# A minibinder against the strands and loops of YbeY

The surface covered by this binder lay across several strands of the bacterial endoribonuclease YbeY, with a helix on one side and loops on the other. It mixed exposed hydrophobic side chains with acidic ones. The binder was a helical protein of 84 residues. Every structure and binding outcome here was a computed prediction, with no affinity measurement behind it.

Target sequence: MTDGVEIQVENRSSLEVQPETVISLAEKVLGQLGVDRGELGVTFVDDREMRKLNREKMGKDRPTDVLAFPIDTGAGRTGDGEVPLLLGDIVISPEVAEAQAESEGTTFKEEMCLLLIHGILHIAGSDHEKDSGEMDQLQNRLFNQLCF

Starting binder: SKKEREEMARKLRKKKLPLVVRAYKILKYGFKDPNDPKMVEAKEKLLKVIKLLKMVKISDIEEGIKKAEEISKILDEIEEILSQ

Structure prediction before any mutation:
């Protein structure tokens, strides 16, 4: 039996991303959410690939910072099922994160951390837009606990 | 060699993401009428896709490639059913 979460990271973007940092943060966020098993993919893409994926998901051609593709959502977070969960995939644009850091006066690392937390909350959560107030509060709490 | 395995693993991960995206789109948007017999058939195929996706792992690259190909064919079938 495979125990714990499995985080697969790929960087297809031109910006530098350290996979070990991403894996460590994702494990901590999932742990705080009570998710103790399953498989998550995290892929960093350039702006062109992000726009293509966003069109396929949302039907719009505009830049976005993170997309989530949950598969086994919400069910059995702490279940003892014999089959590991496929949590889904998160896709992040480091170029958008860099632009947001410049605009907000924050750092690239801070914005990347926020995007990862945001994506994981959508993977582990149920409804993306209906919980925006509570999700924002949880996102901020996780950021303050884990990204400093 | 180790470099060759790492390159194959990278290629496998590149194949998996598009399959997850296709499965997500079917999950999210594919089943407008839950009692349509075509939807029942497509749902059963989608469950098989999800089971196979869980078997696409870098720990067994050759088997992962075979499963990715099988998944793609099943997704083609689902999409054809749903386009009718």
């Amino acid at each position: 039996m495979t125990d714990g979460v499995e985080i697969q990271v790929e960087n297809r973007s031109s910006l530098e991303v350290q996979p070990e940092t991403v894996i460590s943060l994702a494990e901590k966020v999932l742990g705080q959410l009570g998710v103790d098993r399953g498989e998550l993919g995290v892929t960093f893409v350039d702006d062109r690939e992000m726009r293509k994926l966003n069109r396929e998901k949302m039907g719009k051609d505009r830049p976005t910072d993170v997309l989530a593709f949950p598969i086994d959502t919400g069910a059995g977070r702490t279940g003892d099922g014999e089959v590991p969960l496929l949590l889904g995939d998160i896709v992040i644009s480091p170029e958008v994160a860099e632009a947001q850091a410049e605009s907000e006066g924050t750092t690239f690392k801070e914005e990347m951390c926020l995007l990862l937390i945001h994506g994981i909350l959508h993977i582990a959560g149920s409804d993306h837009e209906k919980d925006s107030g509570e999700m924002d509060q949880l996102q901020n709490r996780l950021f303050n606990q884990l990204c400093f | 060699s180790k470099k060759e395995r790492e390159e194959m693993a990278r290629k496998l991960r590149k194949k998996k993401l598009p399959l997850v995206v296709r499965a997500y789109k079917i999950l999210k948007y594919g089943f407008k009428d839950p009692n349509d017999p075509k939807m029942v058939e497509a749902k059963e195929k989608l469950l098989k896709v999800i089971k196979l996706l869980k078997m696409v792992k870098i720990s067994d690259i050759e088997e992962g490639i075979k499963k990715a190909e099988e998944i793609s064919k099943i997704l083609d079938e689902i999409e054809e059913i749903l386009s009718q």

In the starting model, the binder's first helix laid Leu17, Val20, Val21, Tyr24 and Leu27 across the target, while its second helix met the target's loops. Each trial altered the best design so far, called the working design.

## The first helix and its flanks

Trial 1 combined K14M and L53S. Binder Lys14 had grazed target Glu10 and Arg12, and binder Leu53 had rested on target Leu86. Introducing the pair decreased predicted affinity. The variant could not be placed reliably on the target. Serine probably gave up a useful hydrophobic contact, but either substitution could have been responsible.

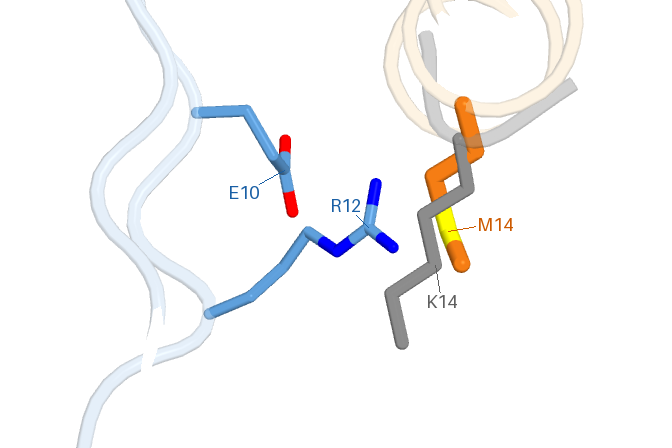
K14M near target Glu10 and Arg12, with the old side chain in gray, the new one in orange and target residues in blue. Throughout, dashed lines are the polar contacts of just the one model drawn; the text follows the consensus of the predictions, so the two can differ.

Trial 2 made Y24R, replacing a binder tyrosine that lay against target Lys57, Phe69 and Pro70. Set against the working design, the variant was far inferior in predicted binding. Its position on the target became uncertain. A flat ring suits phenylalanine and proline neighbours, whereas arginine likely fitted them poorly and brought positive charge near the target's lysine.

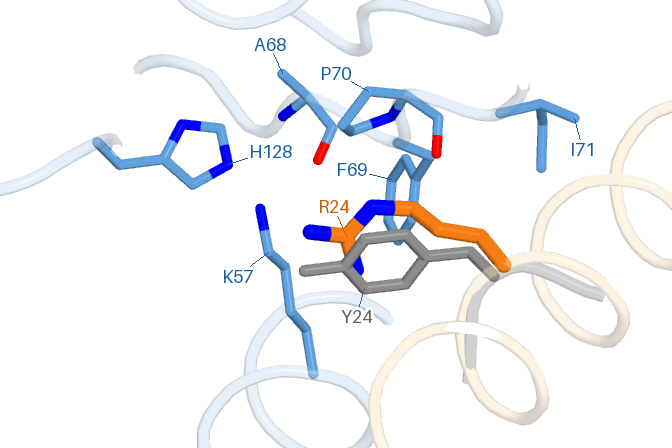
Y24R, laid onto the earlier pose, with target Lys57, Phe69, Pro70 and Ile71.

Trial 3, K16M, changed the binder lysine that formed a salt bridge with target Glu39. With this substitution, the binder was expected to bind much worse. No dependable complex emerged. Methionine has a similar reach but no charge, so the lost ion pair was the likely cause.

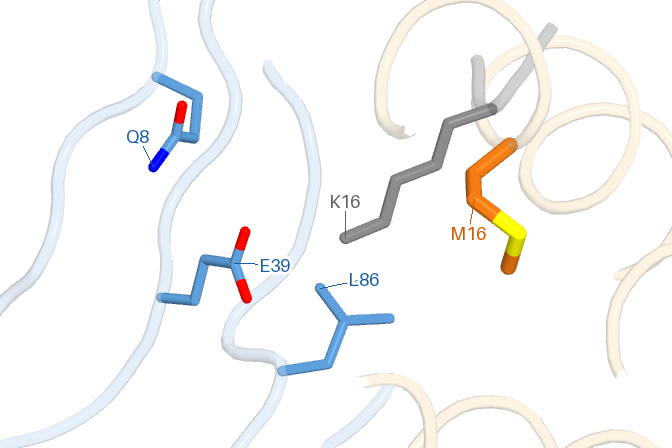
K16M near target Gln8, Glu39 and Leu86.

Trial 4 tested L27P, where the binder's leucine had leaned on target Ile71. Predicted binding went down sharply, and the model settled on no clear arrangement. Proline lacks both leucine's reach and a backbone amide hydrogen, so it may have disturbed the helix as well as the contact.

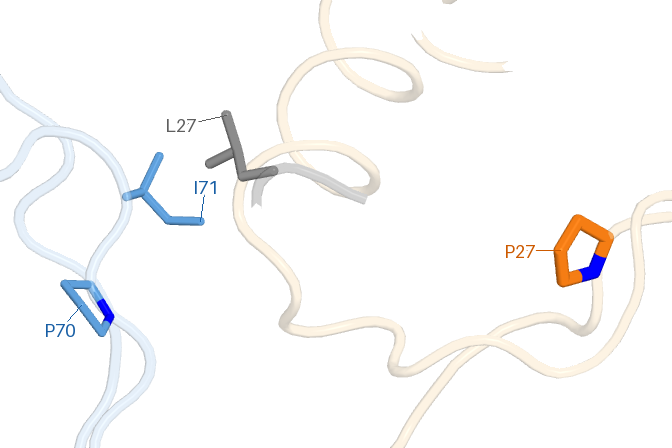
L27P, laid onto the earlier pose, beside target Pro70 and Ile71.

## The second helix and the patch around target Ile71

Trial 5 made L47V in the binder's second helix, at a leucine with no lasting target contact. When it was made, predicted binding went up, and the variant became the working design. Valine also stayed clear of the target. The contacts did not explain the gain, though a smaller side chain may have adjusted how the binder's helices sat together.

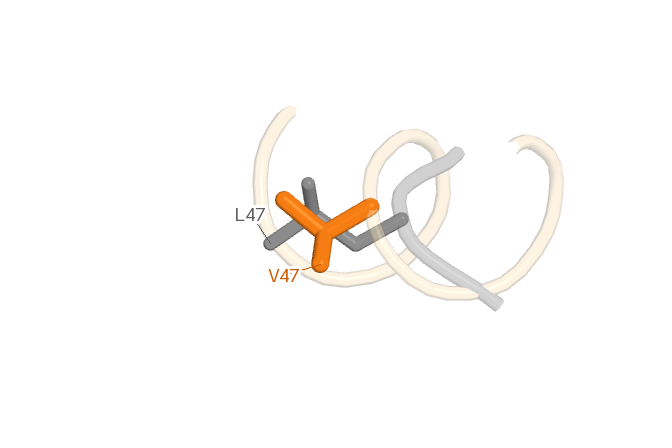
L47V, with no target residue close enough to be drawn.

Trial 6 paired V20Y with L27V. Binder Val20 had nestled against target Ile71 and Asp89, and binder Leu27 also met that isoleucine. Introducing both greatly decreased predicted affinity. No trustworthy placement remained. Tyrosine may have crowded a spot suited to valine while the shorter residue at 27 fell short, but the two effects could not be separated.

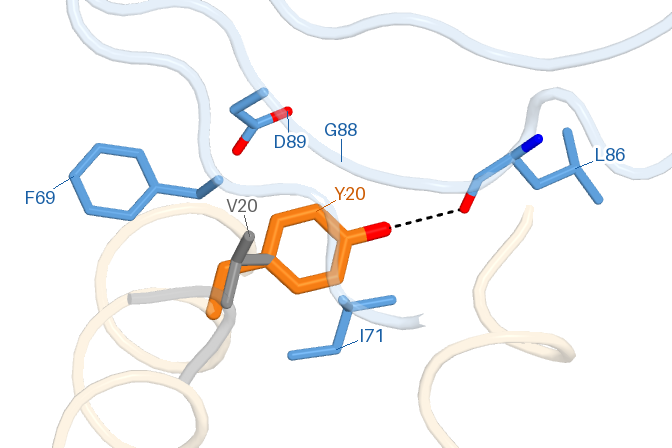
V20Y among target Phe69, Ile71, Leu86 and Asp89.

Trial 7 brought together A23G and L53V. Binder Ala23 had only brushed target Ile71, while binder Leu53 covered target Leu86. Compared with the working design, the variant's computed binding was much poorer, and its docking was unresolved. Glycine tends to loosen helices, and valine offers less hydrophobic reach than leucine, so either could have contributed.

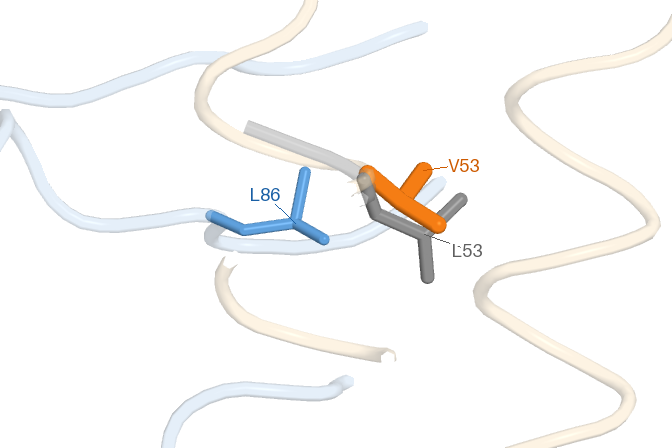
L53V, laid onto the earlier pose, beside target Leu86.

## Along the first helix

Trial 8, K25L, replaced a binder lysine that made glancing contact with target Glu56. With leucine there, the binder was predicted to bind far worse. The model could no longer place it with confidence. So faint an original contact did not readily explain so large a loss.

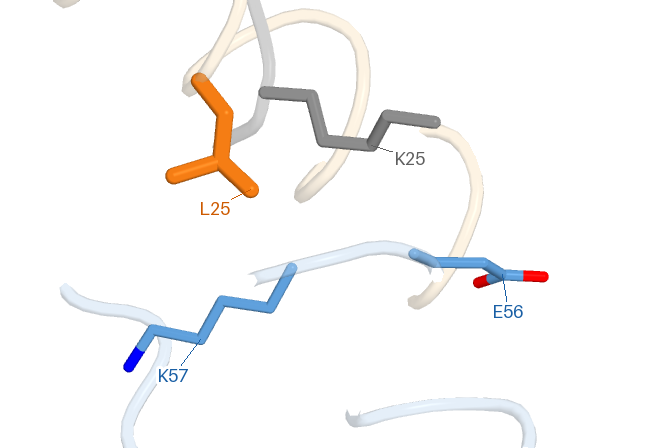
K25L, laid onto the earlier pose, near target Glu56 and Lys57.

Trial 9 made R13A. Binder Arg13 had skimmed target Gln8, Val9, Glu10 and Arg12. Expected binding fell steeply, leaving no well-defined complex. Arginine's length, charge and hydrogen-bond donors suit this polar stretch, and alanine presumably could supply nothing in their place.

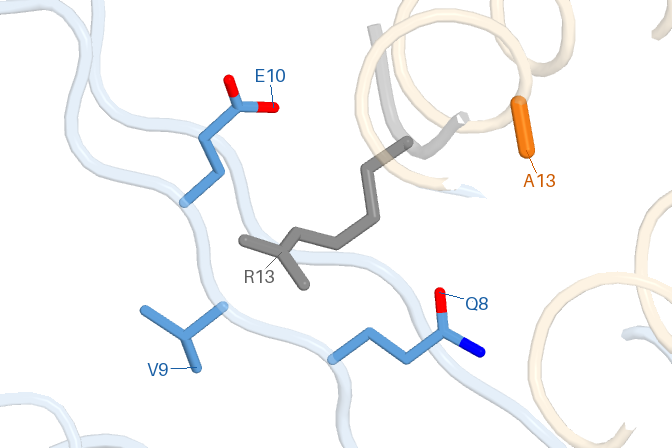
R13A, laid onto the earlier pose, near target Gln8, Val9 and Glu10.

Trial 10 tried L27F at the binder leucine touching target Ile71. Once it was made, predicted binding dropped a long way, and the binder's placement was doubtful. Phenylalanine is hydrophobic and tolerated in helices, which suggested that this position depended on side-chain shape too.

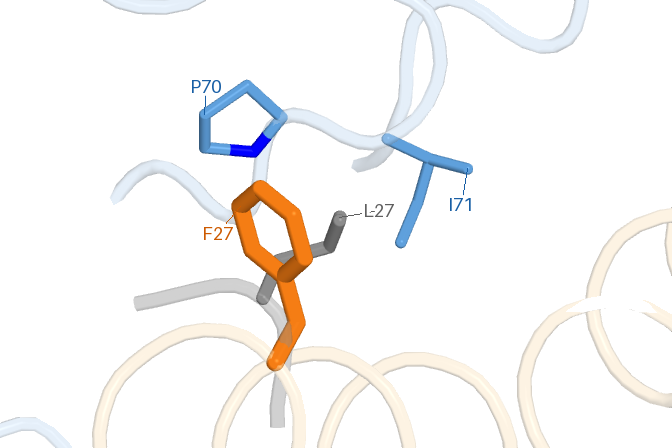
L27F beside target Pro70 and Ile71.

Trial 11 combined R10E and L27V. Binder Arg10 had lightly touched target Glu10, and binder Leu27 still lay on target Ile71. Introducing them lowered predicted affinity severely. No credible arrangement was found. The new glutamate may have repelled the target's, and valine may have been too short; L27V was never tested alone.

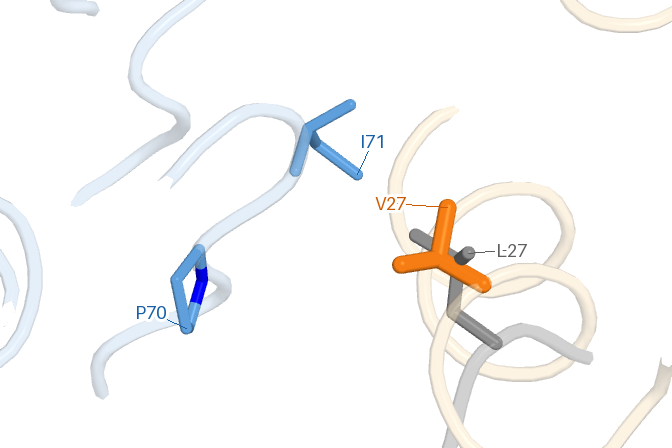
L27V beside target Pro70 and Ile71.

## The margins of the interface

Trial 12 made A9I and P18S in the binder's first helix, where neither original residue touched the target consistently. Against the working design, the variant was superior in predicted binding, and both substitutions were carried forward. Neither new residue made a steady contact. Removing a mid-helix proline may have steadied the helix bearing much of the interface, although the isoleucine's share was unknown.

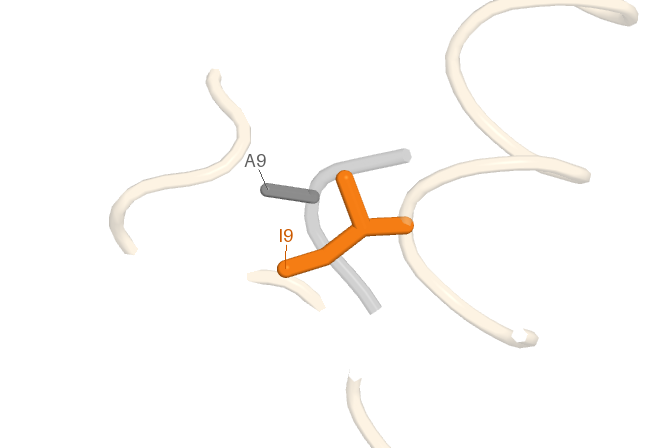
A9I, with no target residue close enough to be drawn.

Trial 13 paired K28R with I50L. Binder Lys28 had no persistent partner on the target, and binder Ile50 sat against target Ile71. With these substitutions, the binder was expected to bind worse. Leucine kept the same contact, and arginine gained none. Leucine's different branching might have fitted less snugly, but the contacts left the decline unexplained.

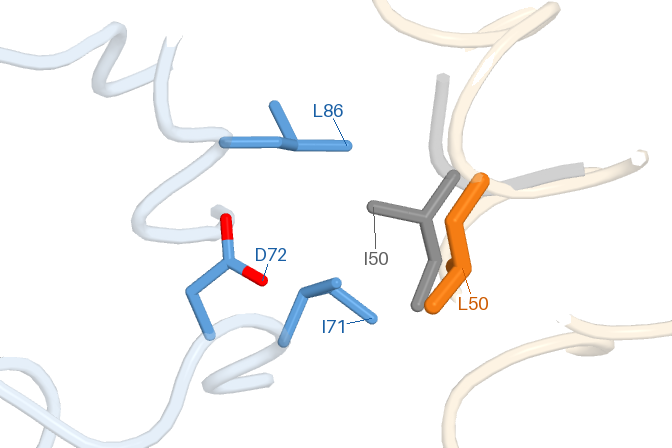
I50L near target Ile71, Asp72 and Leu86.

Trial 14 combined K3E and K25F. Binder Lys3 stood apart from the target, while binder Lys25 just reached target Glu56. Predicted binding went up, and this variant became the working design.

Binder Glu3 made no steady contact, but Phe25 settled against target Lys57, Met58 and Phe69. Binder Val21 took up a contact with target Lys57 as binder Tyr24 lost it, and binder Leu27 and Ile50 now reached target Thr78 and Gly79, respectively. The broad ring plausibly filled a hydrophobic patch in a way that leucine, in trial 8, could not. However, K3E came with it and the surrounding sequence had changed, so the ring could not be given sole credit.

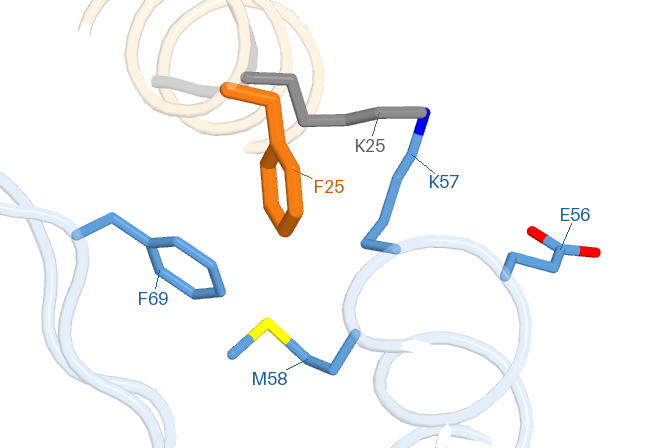
K25F with target Glu56, Lys57, Met58 and Phe69.

## Behind and beside the binding face

Trial 15 made R5I and I65K, in the binder's first and third helices, at residues without regular target contacts. When both were made, predicted binding stayed about level, so the working design was retained.

Neither new residue engaged the target, yet the binder shifted. Its Lys16 exchanged a salt bridge with target Glu39 for one with Asp89, and its Lys43 gained contact with target Ile71 and a salt bridge with Asp72. Binder Arg13 lost the hydrogen bond it had by then formed with target Gln8, and binder Leu17 left target Thr43. Gains and losses apparently balanced.

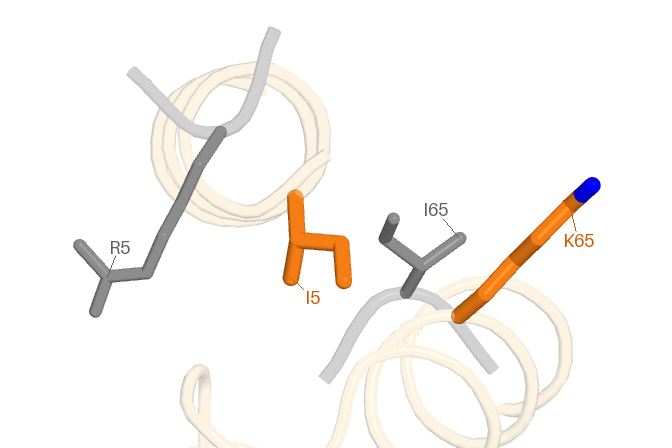
R5I and I65K, with the old binder laid onto the new pose and no target residue close enough to be drawn.

Trial 16 tested L19I with K67L; neither binder position had held a target contact. Introducing them markedly decreased predicted affinity. The new side chains stayed off the target, but the binder moved, separating its Arg13 from target Gln8, its Val21 from target Lys57 and its Phe25 from target Met58. Altered packing within the binder may have displaced the binding face, this time without compensating contacts.

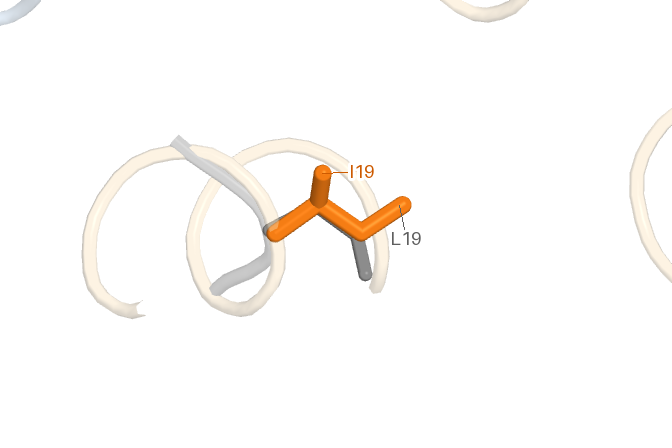
L19I, with no target residue close enough to be drawn.

Trial 17 made R5I alone, again replacing a binder arginine that lay away from the target. Its computed binding was nearly indistinguishable from that of the working design, which was kept.

Ile5 made no steady contact, but the pose shifted again. Binder Lys16 switched from target Glu39 to Asp89, binder Lys43 reached target Ile71, and binder Arg10 met target Arg12. Binder Arg13 lost its hydrogen bond to target Gln8, and binder Leu27 left target Thr78. The resemblance to trial 15 suggested that I65K had mattered little.

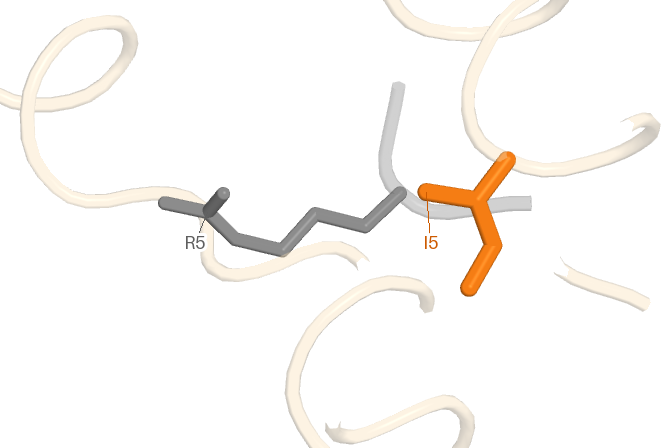
R5I, with no target residue close enough to be drawn.

Trial 18 paired K14P with L46I. Binder Lys14 now rested against target Arg12, while binder Leu46 had no stable target contact. With both changed, the binder was predicted to bind far worse, and no reliable pose survived. Proline probably disrupted the helix among its contacting residues, though L46I may have contributed.

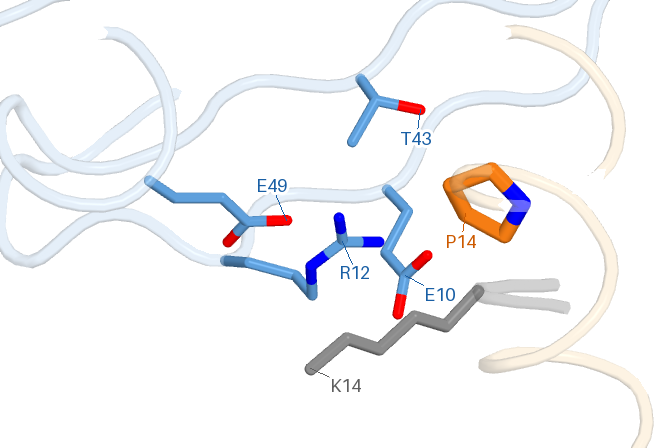
K14P, laid onto the earlier pose, near target Glu10, Arg12, Thr43 and Glu49.

## The interface as a whole

The best design overall came from trial 14 and carried K3E, A9I, P18S, K25F and L47V. It was predicted to bind far better than the starting binder, with a confidently modelled interface.

Final binder: SKEEREEMIRKLRKKKLSLVVRAYFILKYGFKDPNDPKMVEAKEKLVKVIKLLKMVKISDIEEGIKKAEEISKILDEIEEILSQ

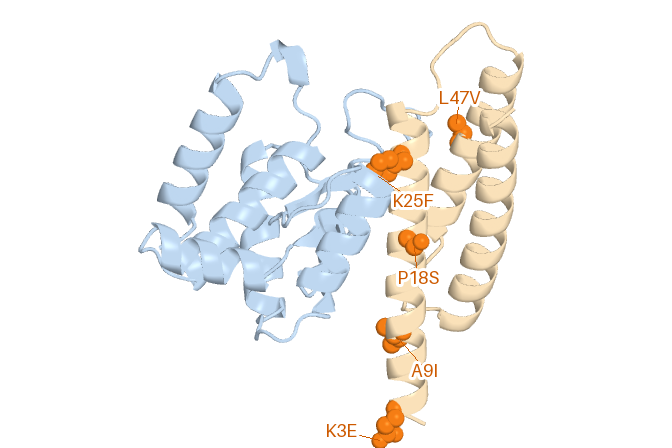
The final complex, with the target in pale blue, the binder in pale orange and side chains that differ from the start as orange spheres.

The predictions favored a hydrophobic centre with closely fitted shapes. Binder Tyr24 covered target Phe69 and Pro70, with binder Phe25 alongside against target Lys57, Met58 and Phe69. Binder Val20, Leu27 and Ile50 gathered around target Ile71, and binder Leu53 covered target Leu86. Binder Leu17 and Val21 extended this surface, although neither was varied.

Around that centre, the models favored long, positively charged side chains. Binder Arg13 hydrogen-bonded to target Gln8, and binder Lys16 paired with target Glu39. Two untested binder lysines added salt bridges: Lys54 to target Asp72 and Asp80, and Lys57 to target Glu6 and Glu39.

The predictions argued against removing the basic residues at binder positions 13 and 16, putting arginine at 24 or leucine at 25, reshaping Leu27, or introducing proline into the first helix. They favored aromatic rings toward target Phe69, fitted aliphatic side chains around target Ile71 and positive charges at the acidic rim, with care even over conservative substitutions behind the binding face.